# A nanobody against an AraC/XylS-type helix-turn-helix domain

A tyrosine stood out on the helical surface of the target, a bacterial AraC/XylS-type helix-turn-helix protein, offering both a ring to pack against and a hydroxyl for hydrogen bonding. All structures here were predicted, and all changes in binding were calculated from them rather than measured.

Target sequence: MQAHLDTDLSLDDLAQQVGMSTYHFSRLFKQSTGESPNQYVVRLRIEAAKRLLRETDLGVLEVASSVGYNSPSHLATQFKPLTGVTPSAYRHTR

Starting nanobody: QVQLQESGGGLVQAGGSLRLSCAASEHLGNILILGWFRQAPGKEREFVAAILWDGSGTYYADSVKGRFTISRDNAKRTQYLQMSSLKPEDTAVYYCAARALAYGTTRASAFDYWGQGTQVTVSS

Structure prediction before any mutation:
Amino acid sequence: MQAHLDTDLSLDDLAQQVGMSTYHFSRLFKQSTGESPNQYVVRLRIEAAKRLLRETDLGVLEVASSVGYNSPSHLATQFKPLTGVTPSAYRHTR
Amino acid sequence: QVQLQESGGGLVQAGGSLRLSCAASEHLGNILILGWFRQAPGKEREFVAAILWDGSGTYYADSVKGRFTISRDNAKRTQYLQMSSLKPEDTAVYYCAARALAYGTTRASAFDYWGQGTQVTVSS
């Protein structure tokens, strides 16, 4: 079985820890939060990135790594769909 | 690095209540989920409760549903397990645990960080 390298794997592992099938856990997760486990992780990372962009002078590379992305372009790919702008542009609108 | 420390364990009579606390180090800022586990003598460690970092979801083992409540206070970097209607079967060492916002890795466990445990003993 090959390892997955995305962020939702840790919440799938939580399903195993609590004794639920992945499908059952994902359904209850979505029922309680309104989103999938993967969407939840992305949202938390983007919320943390927004705080760092507003409240610090960290470069975008450092912001990306601090919230769990391996590059500025990886952060931007997830950031822009949720916020409507790039990380750089977001910093300028504060 | 997150370091966890439990407190609030002790001896309590059946039917009683107890609140466990778990404090995290000042490095807690990138946490995904918080939880409690327990291990009774001669048994495997088992899941008790978990709470999402933003508080939007909680999860409980069937054996504690309706009796235990997990909560958190992020300003204090602390999570709590309120235990009510305690039974002798709840006697165990209770561990708090946390999962960080880590990218791109496969893990054998849902939780990266564990406390040292606090003893809860429920007498008849």

That tyrosine, target Y40, made hydrogen bonds involving the backbone with binder L32 in CDR1 and W53 in CDR2. The binder's CDR3 reached target D13, Q17, L44, R45 and the loop from G68 to N70. Each trial mutated the incumbent, the best nanobody so far.

## 1. R107Y

Binder R107, in CDR3, had no steady contact with the target. Its mutation to tyrosine was computed to be strongly unfavorable. No reliable pose emerged, and the contacts did not explain the loss.

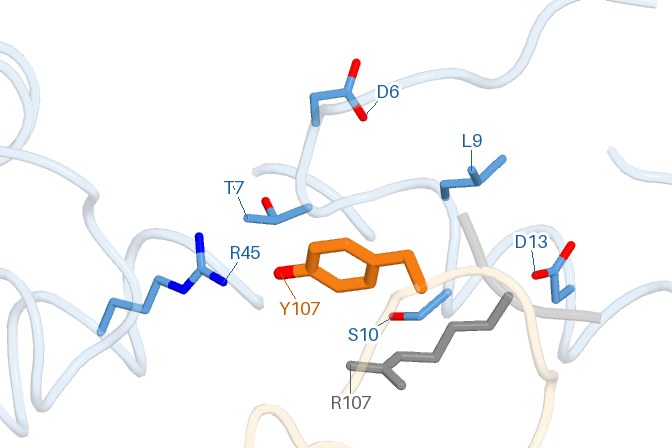
R107Y laid onto the earlier pose near target D6, S10 and D13, with the old side chain gray, the new one orange and target residues blue. In every panel, a dashed line is a polar contact in that particular model; some don't hold up in repeat predictions, and the text doesn't count them.

## 2. L101K, T105A and A110T

Three CDR3 residues changed: L101 had packed against target L44 and R45, T105 had grazed target H4 and L5, and A110 had rested on target D13 and Q17. The variant badly underperformed in silico and could not be placed with confidence. Lysine may have been repelled by target R45, but its effect could not be separated from the others.

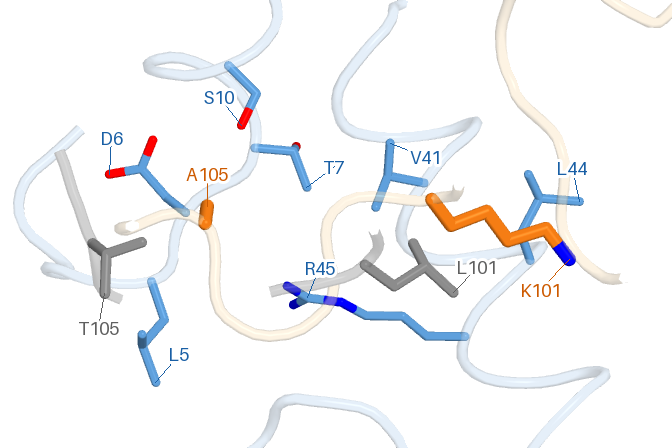
L101K and T105A with target L5, L44 and R45.

## 3. W53M

Methionine replaced binder W53, which had a backbone hydrogen bond to target Y40. The mutation was predicted to be very harmful, leaving no dependable pose. Since methionine keeps the same backbone groups, the indole ring probably helped to seat CDR2.

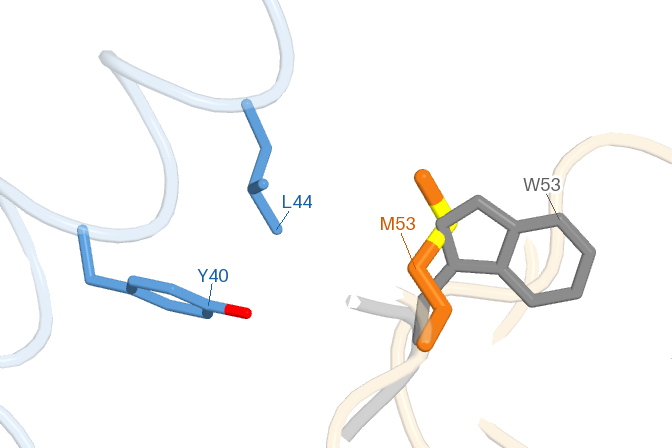
W53M beside target Y40 and L44.

## 4. N30I, G57Q and Y59L

Binder N30 and G57 had only brushed target A48 and S32, respectively, while binder Y59 had packed against target F25. Together, their mutations were expected to reduce affinity sharply. The new interface was uncertain. Loss of aromatic packing was one possible cause, and loss of a flexible glycine another.

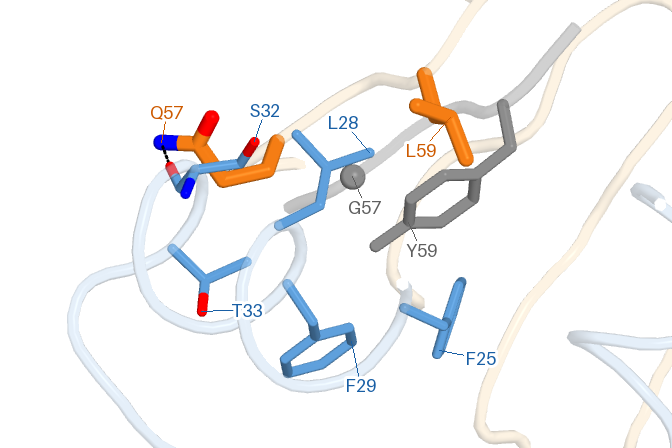
Y59L and G57Q with target F25, F29 and S32.

## 5. L52M, T105P and A110S

Binder L52 had lain against target F29 and Y40. In CDR3, T105 had skimmed target H4 and L5, and A110 had touched target D13 and Q17. Mutating all three was computed to be highly unfavorable, and no convincing pose was found. Proline may have constrained CDR3, or either other mutation may have disturbed a close fit.

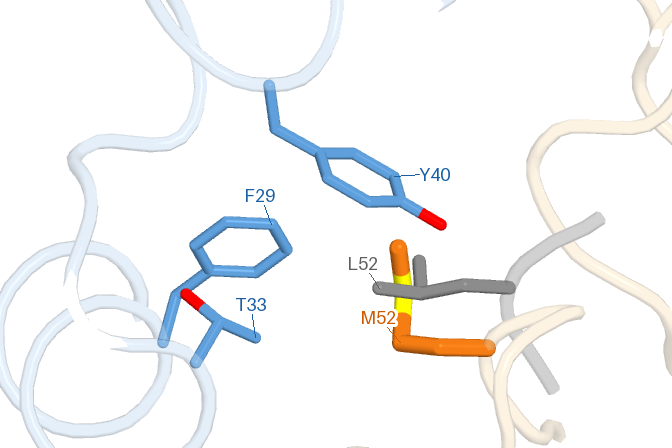
L52M with target F29, T33 and Y40.

## 6. L32F, Y103D and G104L

Besides its bond to target Y40, binder L32 had packed against target V41 and L44. Binder Y103 had covered the target's G68 to N70 loop, and binder G104 had grazed target L5. The triple mutant underperformed in silico, with no well-defined pose. Added bulk at two positions and a charge replacing a ring were all plausible causes.

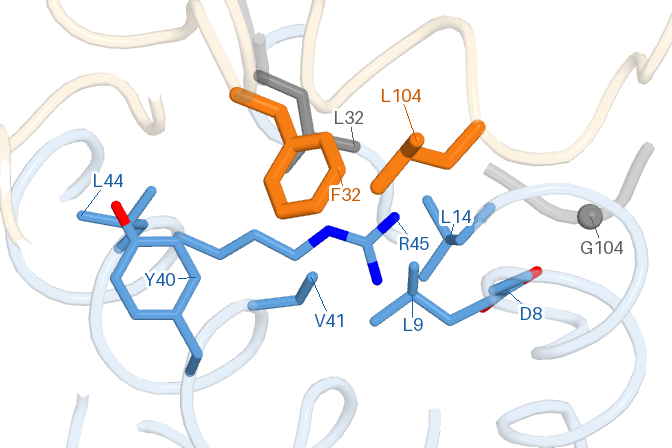
L32F and G104L with target L9, Y40, V41 and L44.

## 7. S109D

Aspartate replaced S109 in CDR3, which had lightly touched target Q17. This was predicted to be harmful. The new contacts could not be established, but the carboxylate may have been repelled by nearby target D13.

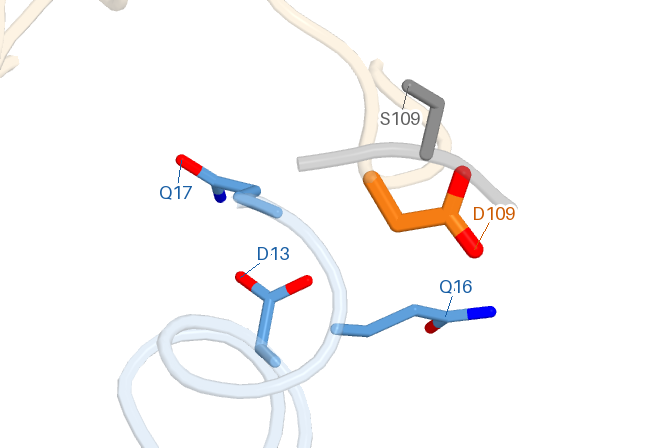
S109D near target D13, Q16 and Q17.

## 8. D54L

Leucine replaced D54 in CDR2, which had packed against target Y40 and formed a salt bridge with target R43. The mutation was expected to reduce affinity, and it gave no trustworthy pose. Leucine branches like aspartate but has no charge, so the missing ion pair was a likely cause.

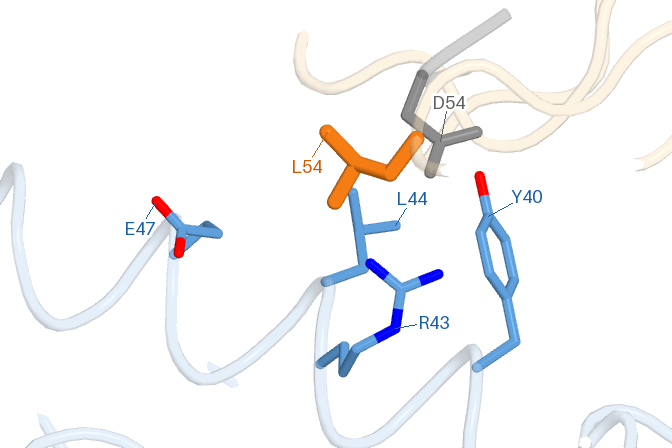
D54L with target Y40, R43, L44 and E47.

## 9. D54Y

The same binder aspartate, the partner of target Y40 and R43, became tyrosine. This variant underperformed by a wide margin in silico, and its placement was unresolved. Like leucine, tyrosine could not keep the salt bridge, and its larger ring may also have crowded the site.

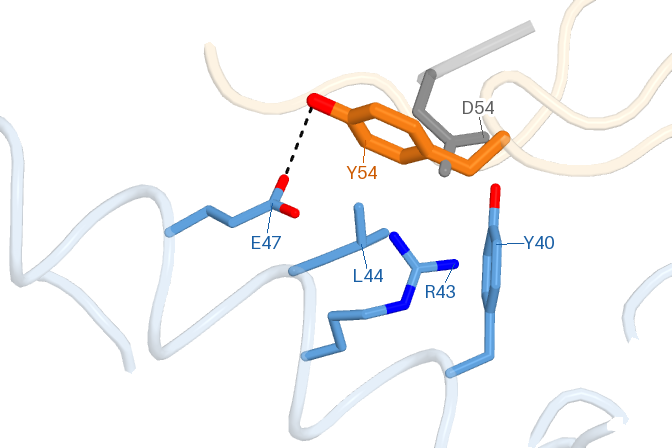
D54Y with target Y40, R43, L44 and E47.

## 10. T105S

Binder T105, in glancing contact with target H4 and L5, was trimmed to serine. The mutation was predicted to be harmless but no real gain, so it was not kept. Serine made no steady target contact, suggesting that threonine's methyl group had contributed little.

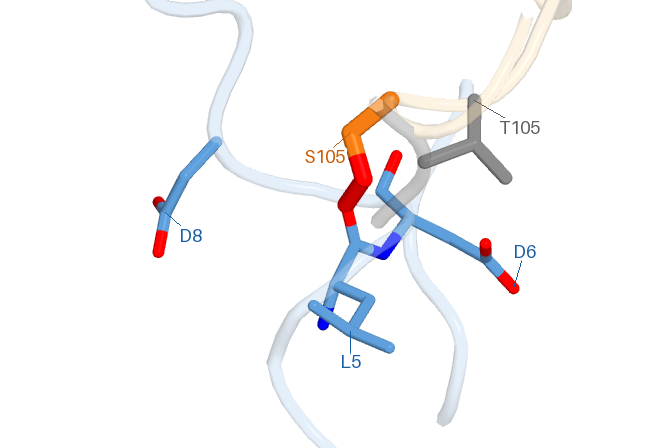
T105S near target L5, D6 and D8.

## 11. T105M

Binder T105, still just reaching target H4 and L5, next became methionine. The change was computed to be unfavorable and yielded no reliable pose. Given the result with serine, this part of CDR3 seemed to accommodate a small polar side chain better than a long nonpolar one.

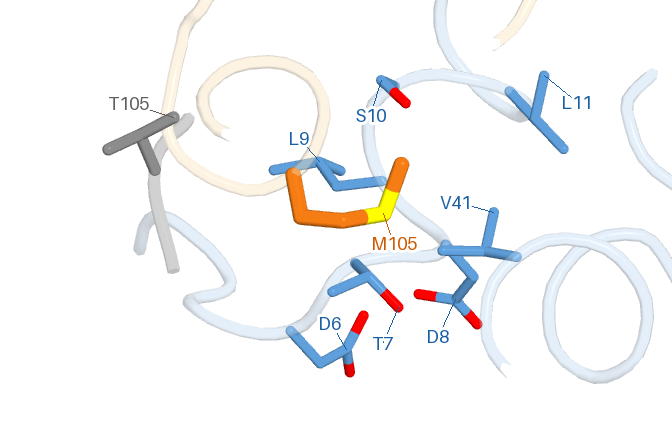
T105M laid onto the earlier pose, with target D6 to L11 and V41.

## 12. Y59S

Serine replaced Y59, the CDR2 residue resting against target F25. Affinity was expected to be greatly reduced. No pose could be assigned confidently, but serine was probably too short to cover the nonpolar surface that the ring had reached. The starting design remained the incumbent.

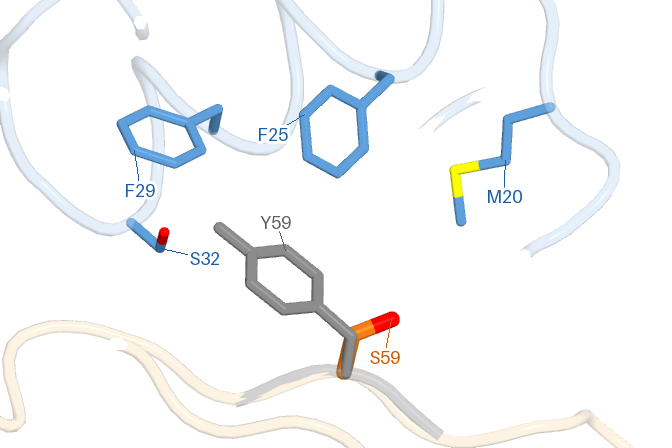
Y59S laid onto the earlier pose, with target M20, F25 and F29.

## 13. I33W

Tryptophan replaced I33 in CDR1, which had packed against target L14. The variant far outperformed the starting design in silico and became the incumbent.

Binder W33 still met target L14, but the pose shifted. Binder L32 gained packing on target S10, and framework F47 on target L14. Binder D54 lost its packing on target Y40 and approached the like-charged target E35, while binder Y103 left target N70. The broad indole probably filled the space beside the target helix more completely, outweighing these costs.

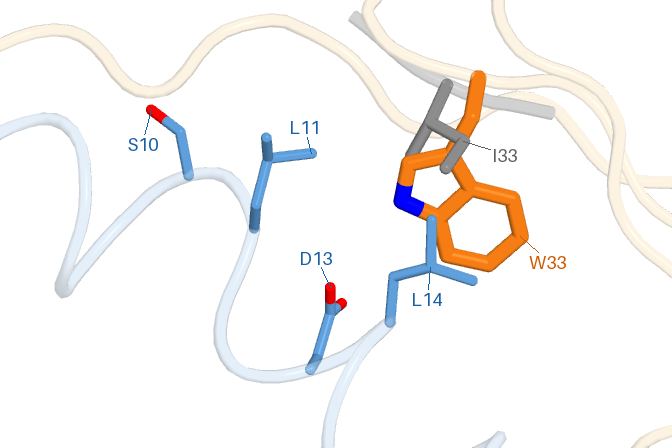
I33W with target S10, L11, D13 and L14.

## 14. L101M, T106S and S109Q

In the incumbent's CDR3, L101 packed only against target R45, and T106 and S109 had no steady target contacts. Mutating the three was predicted to be helpful, and all were carried forward.

Binder M101 packed against target L44, R45, A48 and V67, and formed a backbone-to-backbone hydrogen bond with target G68. Binder S106 found no steady partner, and Q109 only grazed target D13. Binder L32 traded target S10 for target L44. Methionine's flexible, unbranched chain may have fitted better between the target helices, though no variant isolated its contribution.

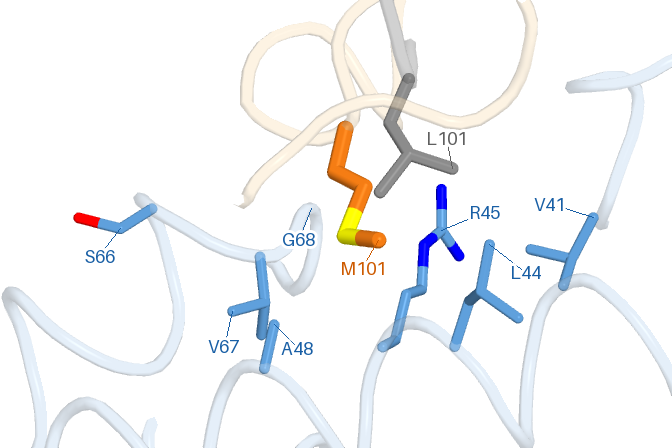
L101M with target L44, R45, A48, V67 and G68.

## 15. N30R, W33Q and R99Q

Binder N30 had brushed target A48, L52, S66 and V67, binder W33 had packed against target L14, and binder R99 had formed a salt bridge with target D13. The combined mutations were computed to be strongly unfavorable and were discarded. With no credible pose, the cause stayed open, although replacing the indole with a polar amide beside a leucine was a reasonable suspect.

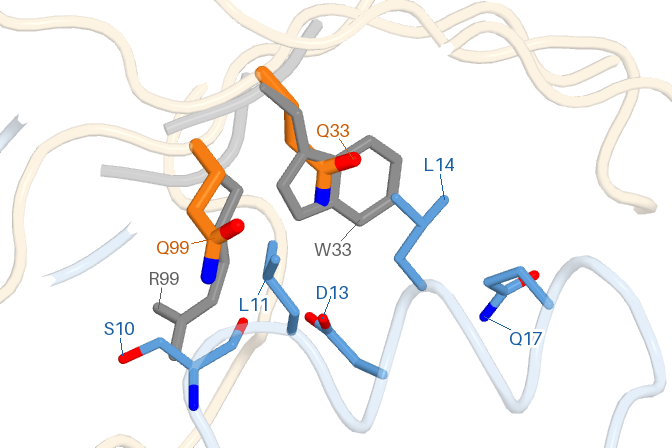
W33Q and R99Q laid onto the earlier pose, with target S10, D13 and L14.

## 16. A108G

Glycine replaced A108, a CDR3 residue without steady target contact. The mutation was expected to enhance affinity greatly, and the variant became the incumbent.

Binder G108 formed a backbone-to-backbone hydrogen bond with target S10. Binder R99 exchanged its salt bridge to target D13 for a hydrogen bond to target S10, and came near the like-charged target R45. Elsewhere, binder N30 gained packing on target A48, binder D54 was no longer close to target E35, and binder Y59 lost its packing on target L14. Glycine's conformational freedom probably let the loop bring its main chain up to the target.

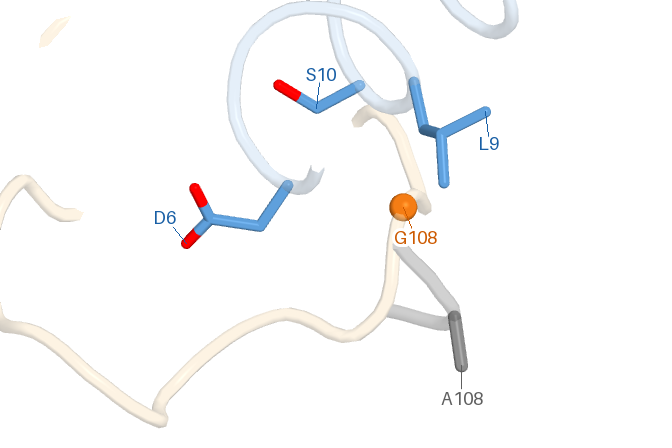
A108G with target D6, L9 and S10.

## 17. A110T

Threonine replaced binder A110, which had packed against target D13 and L14 and made a backbone hydrogen bond to that aspartate. Tested alone, this mutation was predicted to be very harmful and was dropped.

Binder T110 held no steady target contact. Binder N30, L32 and W33 also lost their packing on target A48, L44 and L11, respectively. Binder F47 and Y59 regained target L14, and binder D54 again approached target E35. The branched side chain apparently did not fit where a methyl group had, unsettling other loops too.

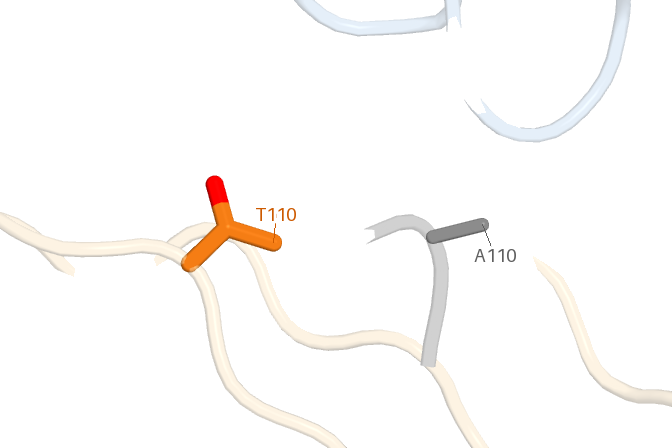
A110T, with the old binder laid onto the new pose and no target residues drawn.

## 18. A110F

Binder A110, seated against target D13 and L14, became phenylalanine. The variant severely underperformed the incumbent in silico and was not kept. Its pose was undetermined, but the outcome suggested that space was limiting here, even for a wholly nonpolar side chain.

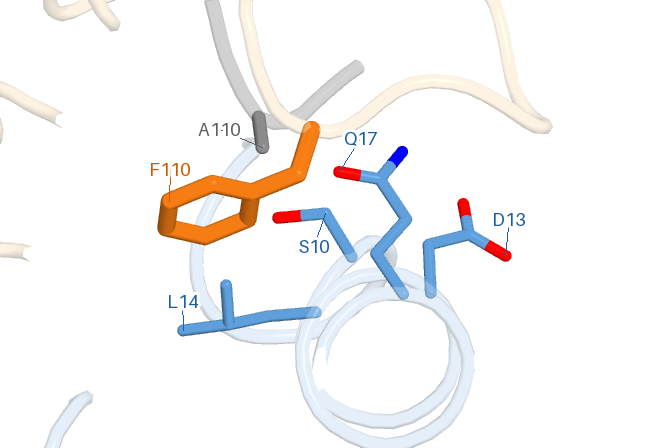
A110F with target S10, D13, L14 and Q17.

## The final design and the target's preferences

The best design came from trial 16. It carried I33W, L101M, T106S, A108G and S109Q, far outperformed the start in silico, and had a confidently predicted interface.

Final nanobody: QVQLQESGGGLVQAGGSLRLSCAASEHLGNILWLGWFRQAPGKEREFVAAILWDGSGTYYADSVKGRFTISRDNAKRTQYLQMSSLKPEDTAVYYCAARAMAYGTSRGQAFDYWGQGTQVTVSS

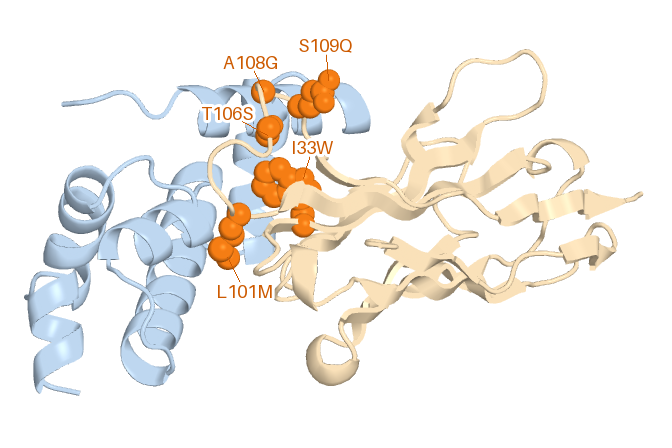
The whole final complex, with the target pale blue, the binder pale orange and side chains that differ from the start as orange spheres.

The predictions favored nonpolar coverage of the target's helices. Tryptophan at binder position 33 spanned target S10, L11 and L14. Methionine at binder position 101, introduced with two other mutations, reached target L44, R45, A48 and V67. Around target Y40, the favored design retained binder L32, L52 and the large ring of W53, with acidic D54 facing target R43. Binder Y59 supplied a ring for target V18 and F25, and binder Y103 another for the target's G68 to N70 loop.

Where CDR3 met the target helix bearing S10 and D13, the predictions favored small residues and backbone hydrogen bonds, with glycine at binder position 108 and alanine at 110. Either threonine or serine suited binder position 105.

The binder changes they disfavored were larger side chains at 110, methionine at 105, aspartate at 109, uncharged bulk at 54, loss of the rings at 53 or 59, and tyrosine in place of R107, even though that arginine had no steady contact with the target.